# Mutations in a nanobody against an Actinomycetota ATP-binding protein

The target was an ATP-binding protein from Actinomycetota, possibly one domain of it: MTCPAERAWCVVVPHQPRGARMARHRLSTELVDTIRPGFLADVVAVLAELVGNSVLHAQPLPGEVIRVAWRHHVEGDTDVVQVRVTDGGGAAPPQVRDTDLDSLDGRGLHIVTALATSWGADRDGLGQSVWAELRAPAGEPTAPPGGATAATDLLARR

The starting nanobody, numbered sequentially like the target, was: QVQLQESGGGLVQPGGSLRLSCSASGSISGIDLMGWYRQALGKQRELVANINSNGDTVYIDSVKGRFTISRDNAKNMVYLQMNSLKPEDTAVYFCNAHKVSFRPGKPNEDYWGQGTQVTVSS

Computed backbone of the complex, before any changes:
Amino acid sequence: MTCPAERAWCVVVPHQPRGARMARHRLSTELVDTIRPGFLADVVAVLAELVGNSVLHAQPLPGEVIRVAWRHHVEGDTDVVQVRVTDGGGAAPPQVRDTDLDSLDGRGLHIVTALATSWGADRDGLGQSVWAELRAPAGEPTAPPGGATAATDLLARR
Amino acid sequence: QVQLQESGGGLVQPGGSLRLSCSASGSISGIDLMGWYRQALGKQRELVANINSNGDTVYIDSVKGRFTISRDNAKNMVYLQMNSLKPEDTAVYFCNAHKVSFRPGKPNEDYWGQGTQVTVSS
């Protein structure tokens, strides 16, 4: 009777490096008992790159913030996690280009390209979103009661 | 589609209180993030407060401790209780609803109300 339901979250964080840390922490806290640790590490790495790209190359949303969202669901034997970062946009859309190959000034979208099944960018009414989808073989959920010890409200606070 | 209508604005003395209401034409229980924004004359629109579907809230520093955002999904309402009002809170206040899209090629959806004027002056 209890099928795995999709879990979707949207949090608001500062358009600053600390916002990236807050988003990674909140995502990790919410998914740690839902997907396997190796997959979670991949999802966190992709999210970190997307938020980092937003902080470095895009304008914030009104209030100097960005919106970070994710959803998890299961398709057959596969865990699917989708992430989306929304900001005010920038002069150029995010891209992976050959000119940044092996460069110290790379945009980090190489992690997204390596780990995500697909990614892209969309315009919306406030600006732009960059999204990624990751897939991995589903692990069995091991959900101890009240297991997370992380400060789960840090990402939604001042 | 969600249509938003603000109410509760007006003229108030410094130190006073107002409660803004935002009525939605559809259920807000499926909306990922609701918020209040404001725009003072000659300035850019700024965030005031957000509340997500889990009840997490975010406030800008200038309103913390004075303003409270809340949502009532059963009534399809979002509120902004504004206490200890100051002249710098004078602005048009807008309700916003944000629906996240996880479908490739489909952007997020943002819905805005028409705004309600709040004026704080002696």

All structures and binding effects described here were computed, not measured.

## Gly105→Leu

Gly105→Leu, in the binder's CDR3, lowered predicted affinity. Glycine had only grazed target Asp122, and leucine added just a glancing contact with target Trp131. These contacts did not explain the loss, and the starting design was retained.

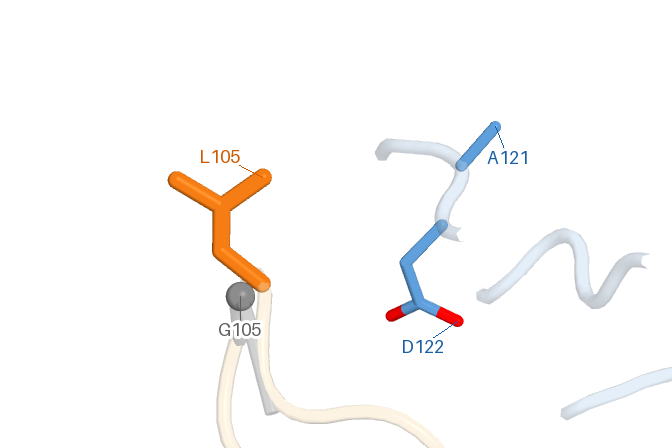
Gly105→Leu near target Ala121 and Asp122, with the old residue gray, the new one orange and the target's residues blue. Throughout, dashed lines are the polar contacts of just the one model drawn; the discussion ignores those that don't recur across predictions.

## Phe102→Ala/Asn108→Arg

The CDR3 mutant Phe102→Ala/Asn108→Arg was far less likely to bind, by the model, and was dropped. Phe102 had rested against target Ala69, Trp70, Arg71 and Gln82, while Asn108 had hydrogen-bonded to target Thr86, Asp124 and Ser129. The mutant could not be placed reliably. Losing the ring, crowding the polar site, or both may have been responsible.

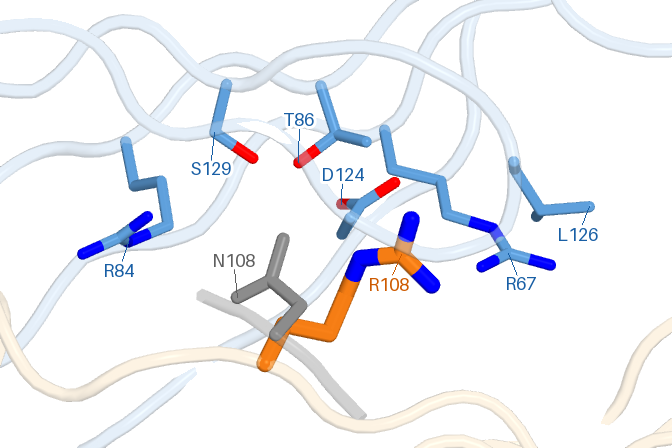
Asn108→Arg, overlaid on the earlier pose, among target Arg84, Thr86, Asp124 and Ser129.

## His98→Val/Ser101→Asn

Predicted affinity rose with His98→Val/Ser101→Asn, and this CDR3 mutant became the best design so far. Valine kept histidine's packing against target Arg67 without its hydrogen bond, and Asn101 preserved the backbone bond to target Arg84.

Elsewhere, binder Phe102 gained contact with target Arg84, and binder Asn108 gained hydrogen bonds to target Arg84 and Asp124 while losing one to Ser129. Binder Tyr37 and Asn96 stopped bonding to Arg67. A closer fit around Arg84 may have outweighed these losses, though neither mutation could be credited alone.

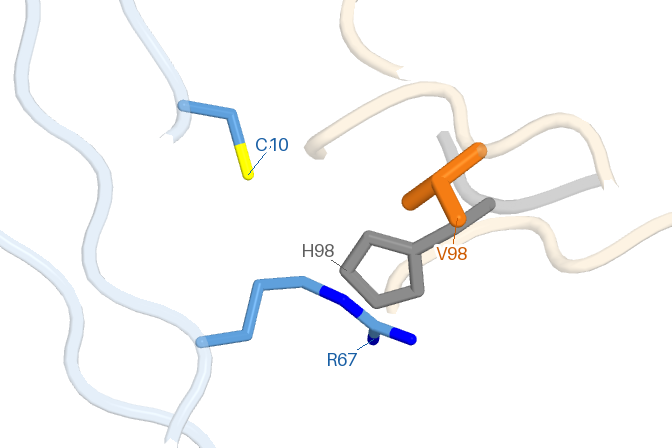
His98→Val beside target Cys10 and Arg67.

## Lys106→Met

Lys106→Met was predicted to be neutral and was not kept. Either residue bonded to target Arg84 through the CDR3 backbone, suggesting that the side chain and its charge mattered little.

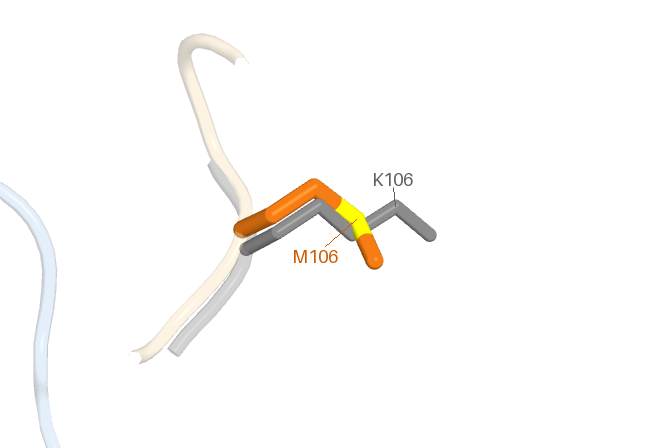
Lys106→Met, with no target residue close enough to draw.

## Ser53→Leu/Thr57→Ile

The CDR2 pair Ser53→Leu/Thr57→Ile was expected to hurt and was set aside. Leucine lost serine's faint contact with target Ala8, and position 57 had no lasting partner before or after. The added hydrophobic surface apparently found nothing to cover, but the contacts offered little further explanation.

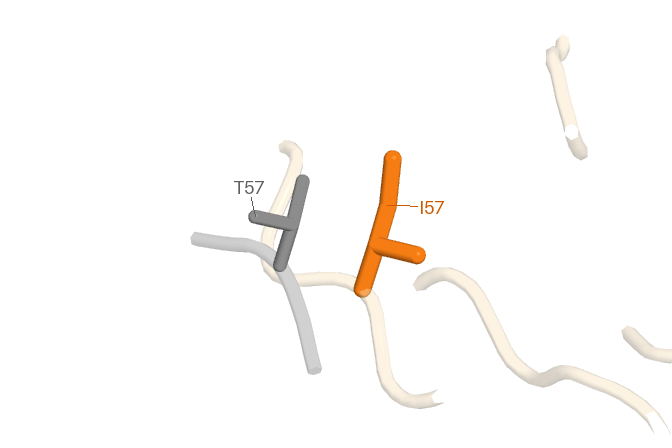
Thr57→Ile, with no target residue within drawing range.

## Phe102→Thr/Gly105→Val

With Phe102→Thr/Gly105→Val, predicted affinity fell sharply. The ring's broad packing gave way to threonine's marginal contacts with target Glu6 and Arg71. Position 105 exchanged a backbone hydrogen bond to target Asp122 for packing against target Gln82.

The binder shifted, making new contacts with target Ala8, Cys10 and Leu126 but losing others, including the bond from its Asn101 to target Arg84. Removal of the ring was a plausible cause, although this pair did not isolate it. Both mutations were discarded.

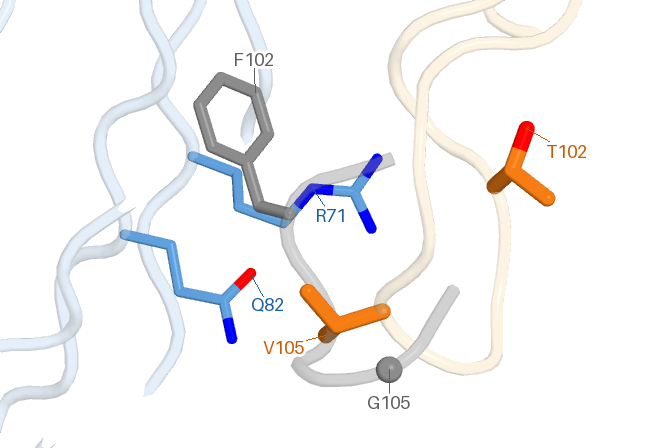
Phe102→Thr/Gly105→Val near target Arg71 and Gln82, with the old binder overlaid on the new pose.

## Asp110→His

Asp110→His, in CDR3, was predicted to be strongly deleterious. Aspartate had formed a salt bridge with target Arg67, and the histidine mutant had no dependable pose. That bridge probably outweighed any repulsion from nearby target Asp124, and a mostly uncharged histidine could not replace it. Aspartate stayed.

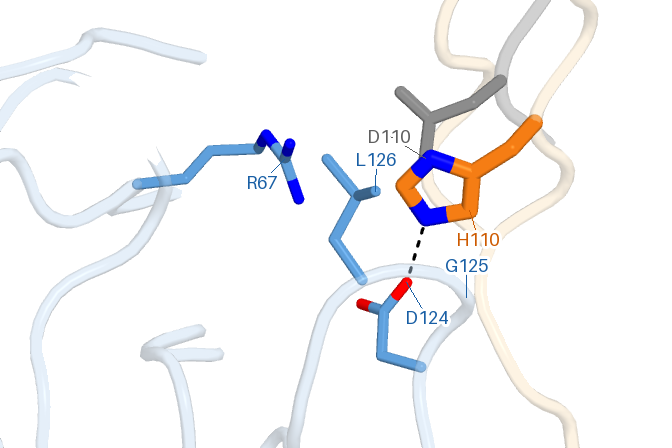
Asp110→His near target Arg67, Asp124 and Leu126.

## Phe102→Leu

Predicted affinity decreased steeply for Phe102→Leu, which was rejected. Leucine reached all of phenylalanine's target partners (Ala69, Trp70, Arg71, Gln82 and Arg84) and Val83 too, so the contacts alone did not explain the result. The site may prefer a flat aromatic face, which can lie against arginine and glutamine side chains as a branched aliphatic group cannot.

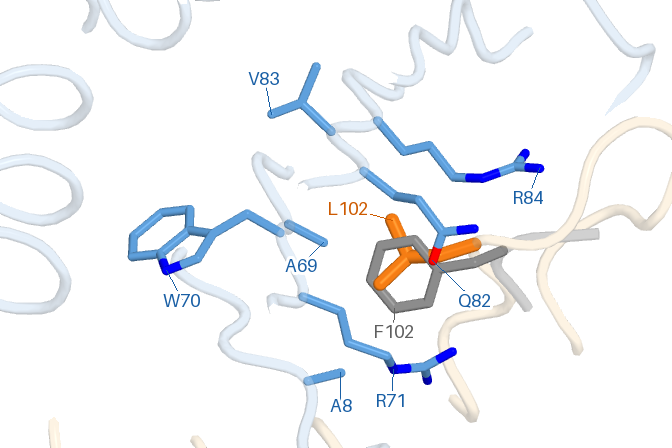
Phe102→Leu among target Ala69, Trp70, Arg71, Gln82, Val83 and Arg84.

## Pro107→Ile/Asn108→Thr

By the model, Pro107→Ile/Asn108→Thr made the nanobody less likely to bind, and it was not carried forward. Proline had packed against target Asp124, whereas isoleucine only skimmed that region. Threonine still bonded to Asp124 but lacked asparagine's bonds to target Arg84 and Thr86, perhaps because of its shorter reach. Binder Phe102 and Lys106 also lost their hold on Arg84. Either CDR3 mutation could have contributed.

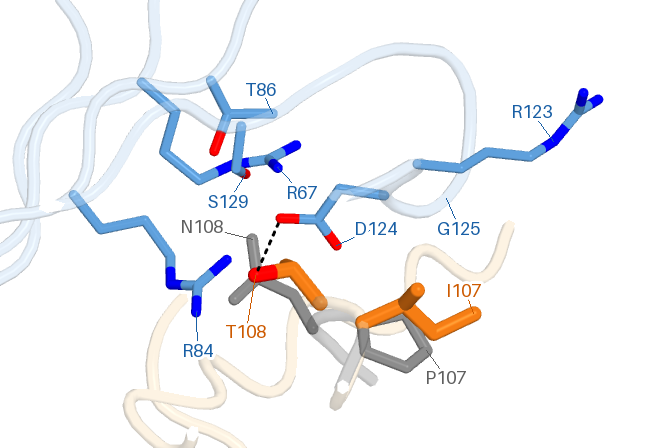
Pro107→Ile/Asn108→Thr near target Arg84, Thr86, Arg123 and Asp124.

## Asn101→Pro

Asn101→Pro was expected to hurt, so asparagine remained. The backbone hydrogen bond to target Arg84 disappeared, leaving proline in slight contact with target Arg71, and binder Phe102 no longer lay against Arg84. Proline's constrained backbone probably disturbed a geometry that both serine and asparagine allowed.

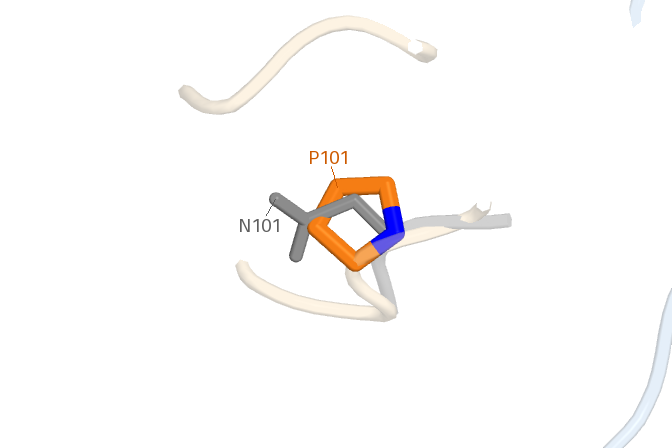
Asn101→Pro, with no target residue near enough to show.

## Phe102→Trp

Phe102→Trp increased predicted affinity and gave the best design so far. Tryptophan retained target Ala69, Trp70, Arg71 and Gln82 as partners and touched Val83 in place of Arg84, while binder Asn54 lost contact with target Trp9. Leucine had reached these same residues and fared badly, so the gain plausibly came from a broader aromatic surface.

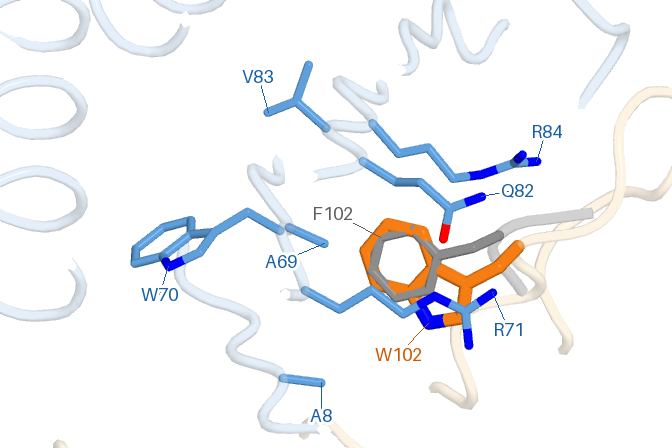
Phe102→Trp among target Ala69, Trp70, Arg71, Gln82, Val83 and Arg84.

## Asp56→Phe

Asp56→Phe, in CDR2, was predicted to be beneficial and joined the best design so far. Aspartate had made a salt bridge with target Arg26. Phenylalanine gave up the charge pairing but still lay against Arg26, and it extended to target Trp9 and Val11. Binder Asn52 and Asn54 also gained packing against Trp9. Covering this largely hydrophobic patch seemed to be worth more than the salt bridge.

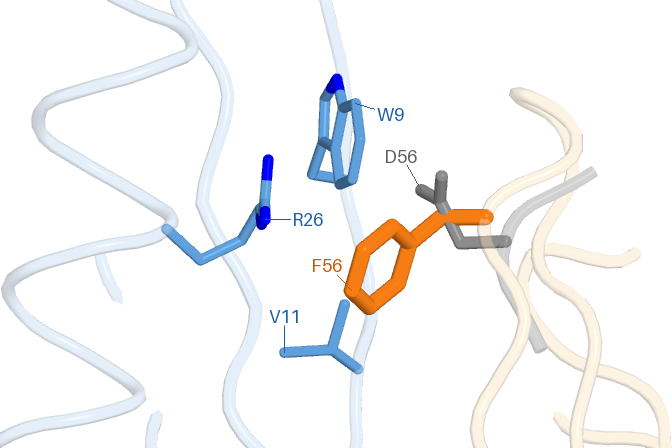
Asp56→Phe beside target Trp9, Val11 and Arg26.

## Gly105→Lys

Predicted affinity was essentially unchanged by Gly105→Lys, and glycine was kept. Lysine maintained the backbone bond to target Asp122 and added packing there, with no evident benefit from the opposite charges. Glycine thus appeared dispensable, although leucine had been unfavorable in the starting design.

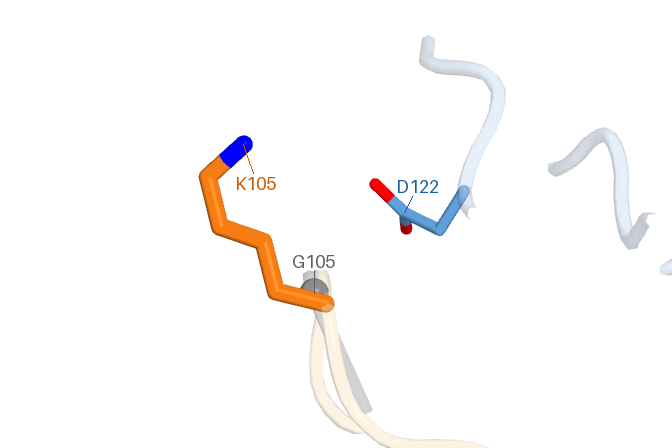
Gly105→Lys beside target Asp122.

## Asp32→Trp/Asn54→Thr

The mutant Asp32→Trp/Asn54→Thr was much less likely to bind, by the model, and was abandoned. In CDR1, aspartate had brushed target Ala8 and Cys10, and tryptophan settled against Ala8. In CDR2, threonine lost asparagine's hydrogen bond to the Ala8 backbone and most of its contact with target Trp9. Binder Asn108 also lost its bond to target Arg84. The cost could have come from the new bulk, the lost bonds, or both.

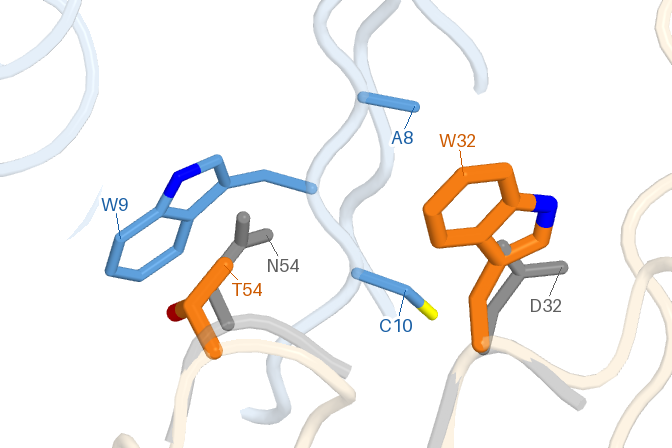
Asp32→Trp/Asn54→Thr along target Ala8, Trp9 and Cys10.

## Pro107→Leu

Predicted affinity fell with Pro107→Leu, so proline stayed. Leucine kept the packing against target Asp124 and added Arg123, while binder Leu33 gained contact with target Arg67. The extra contacts did not account for the decline. Proline's rigidity may have supported CDR3, an inference consistent with the earlier mutant containing Ile107.

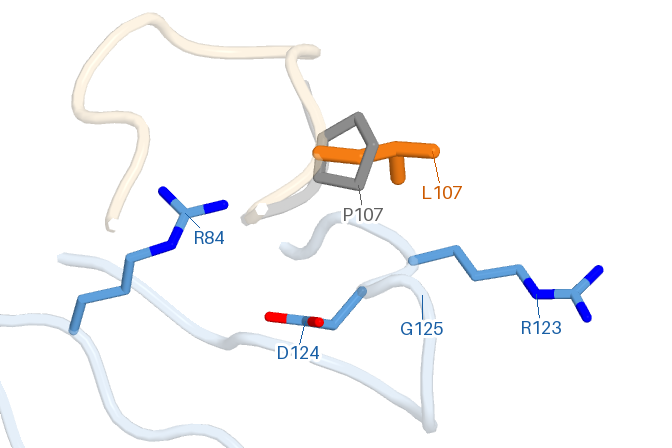
Pro107→Leu near target Arg84, Arg123, Asp124 and Gly125.

## Asn54→Lys

Asn54→Lys was expected to make little difference and was not adopted. Lysine lost the hydrogen bond to the backbone of target Ala8 but still lay against target Trp9. That bond therefore seemed expendable, at least while the packing remained.

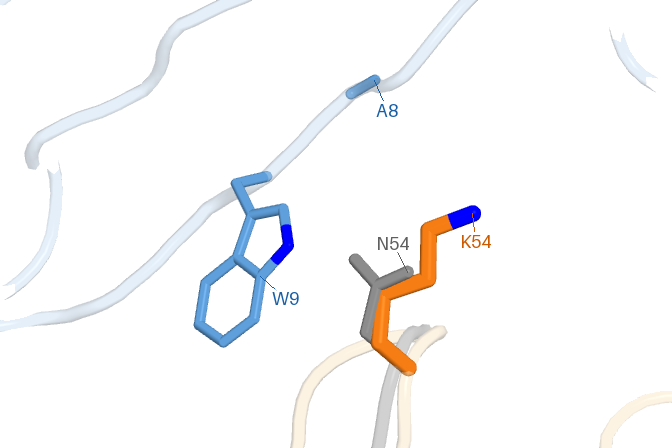
Asn54→Lys beside target Ala8 and Trp9.

## The final design and the target's preferences

The best design overall carried Asp56→Phe/His98→Val/Ser101→Asn/Phe102→Trp. Its interface was confidently predicted, and by the model it was far more likely to bind than the starting nanobody.

Its sequence was: QVQLQESGGGLVQPGGSLRLSCSASGSISGIDLMGWYRQALGKQRELVANINSNGFTVYIDSVKGRFTISRDNAKNMVYLQMNSLKPEDTAVYFCNAVKVNWRPGKPNEDYWGQGTQVTVSS

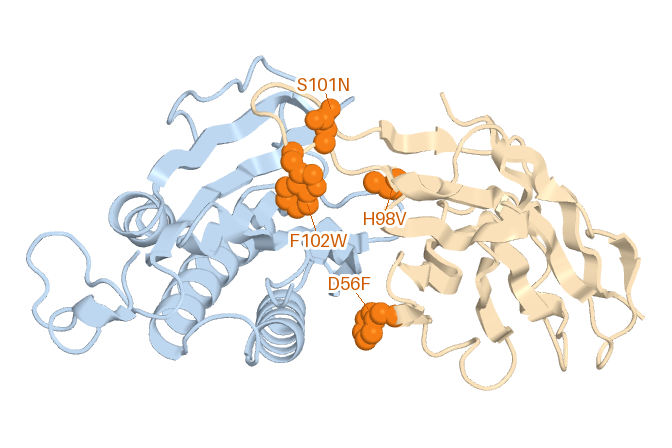
The final complex, with the target pale blue, the binder pale orange and the side chains that differ from the start as orange spheres.

The predictions favored aromatic side chains at two binder positions: tryptophan at 102, against target Ala69, Trp70, Arg71 and Gln82, and phenylalanine at 56, over target Trp9, Val11 and Arg26. They also favored keeping binder Asp110 opposite target Arg67 and binder Pro107 against target Asp124. Binder Asn108, bonded to target Arg84, Thr86 and Asp124, looked worth preserving, though it was never changed alone. Likewise, binder Val98 and Asn101 were supported only as a pair.

Binder positions 54 and 105 tolerated lysine, and 106 tolerated methionine, without predicted gain. The changes to avoid, by the model, were a nonaromatic residue at 102, loss of the negative charge at 110, proline at 101, leucine at 105 or 107, and the paired mutations tried at 32/54 and 53/57.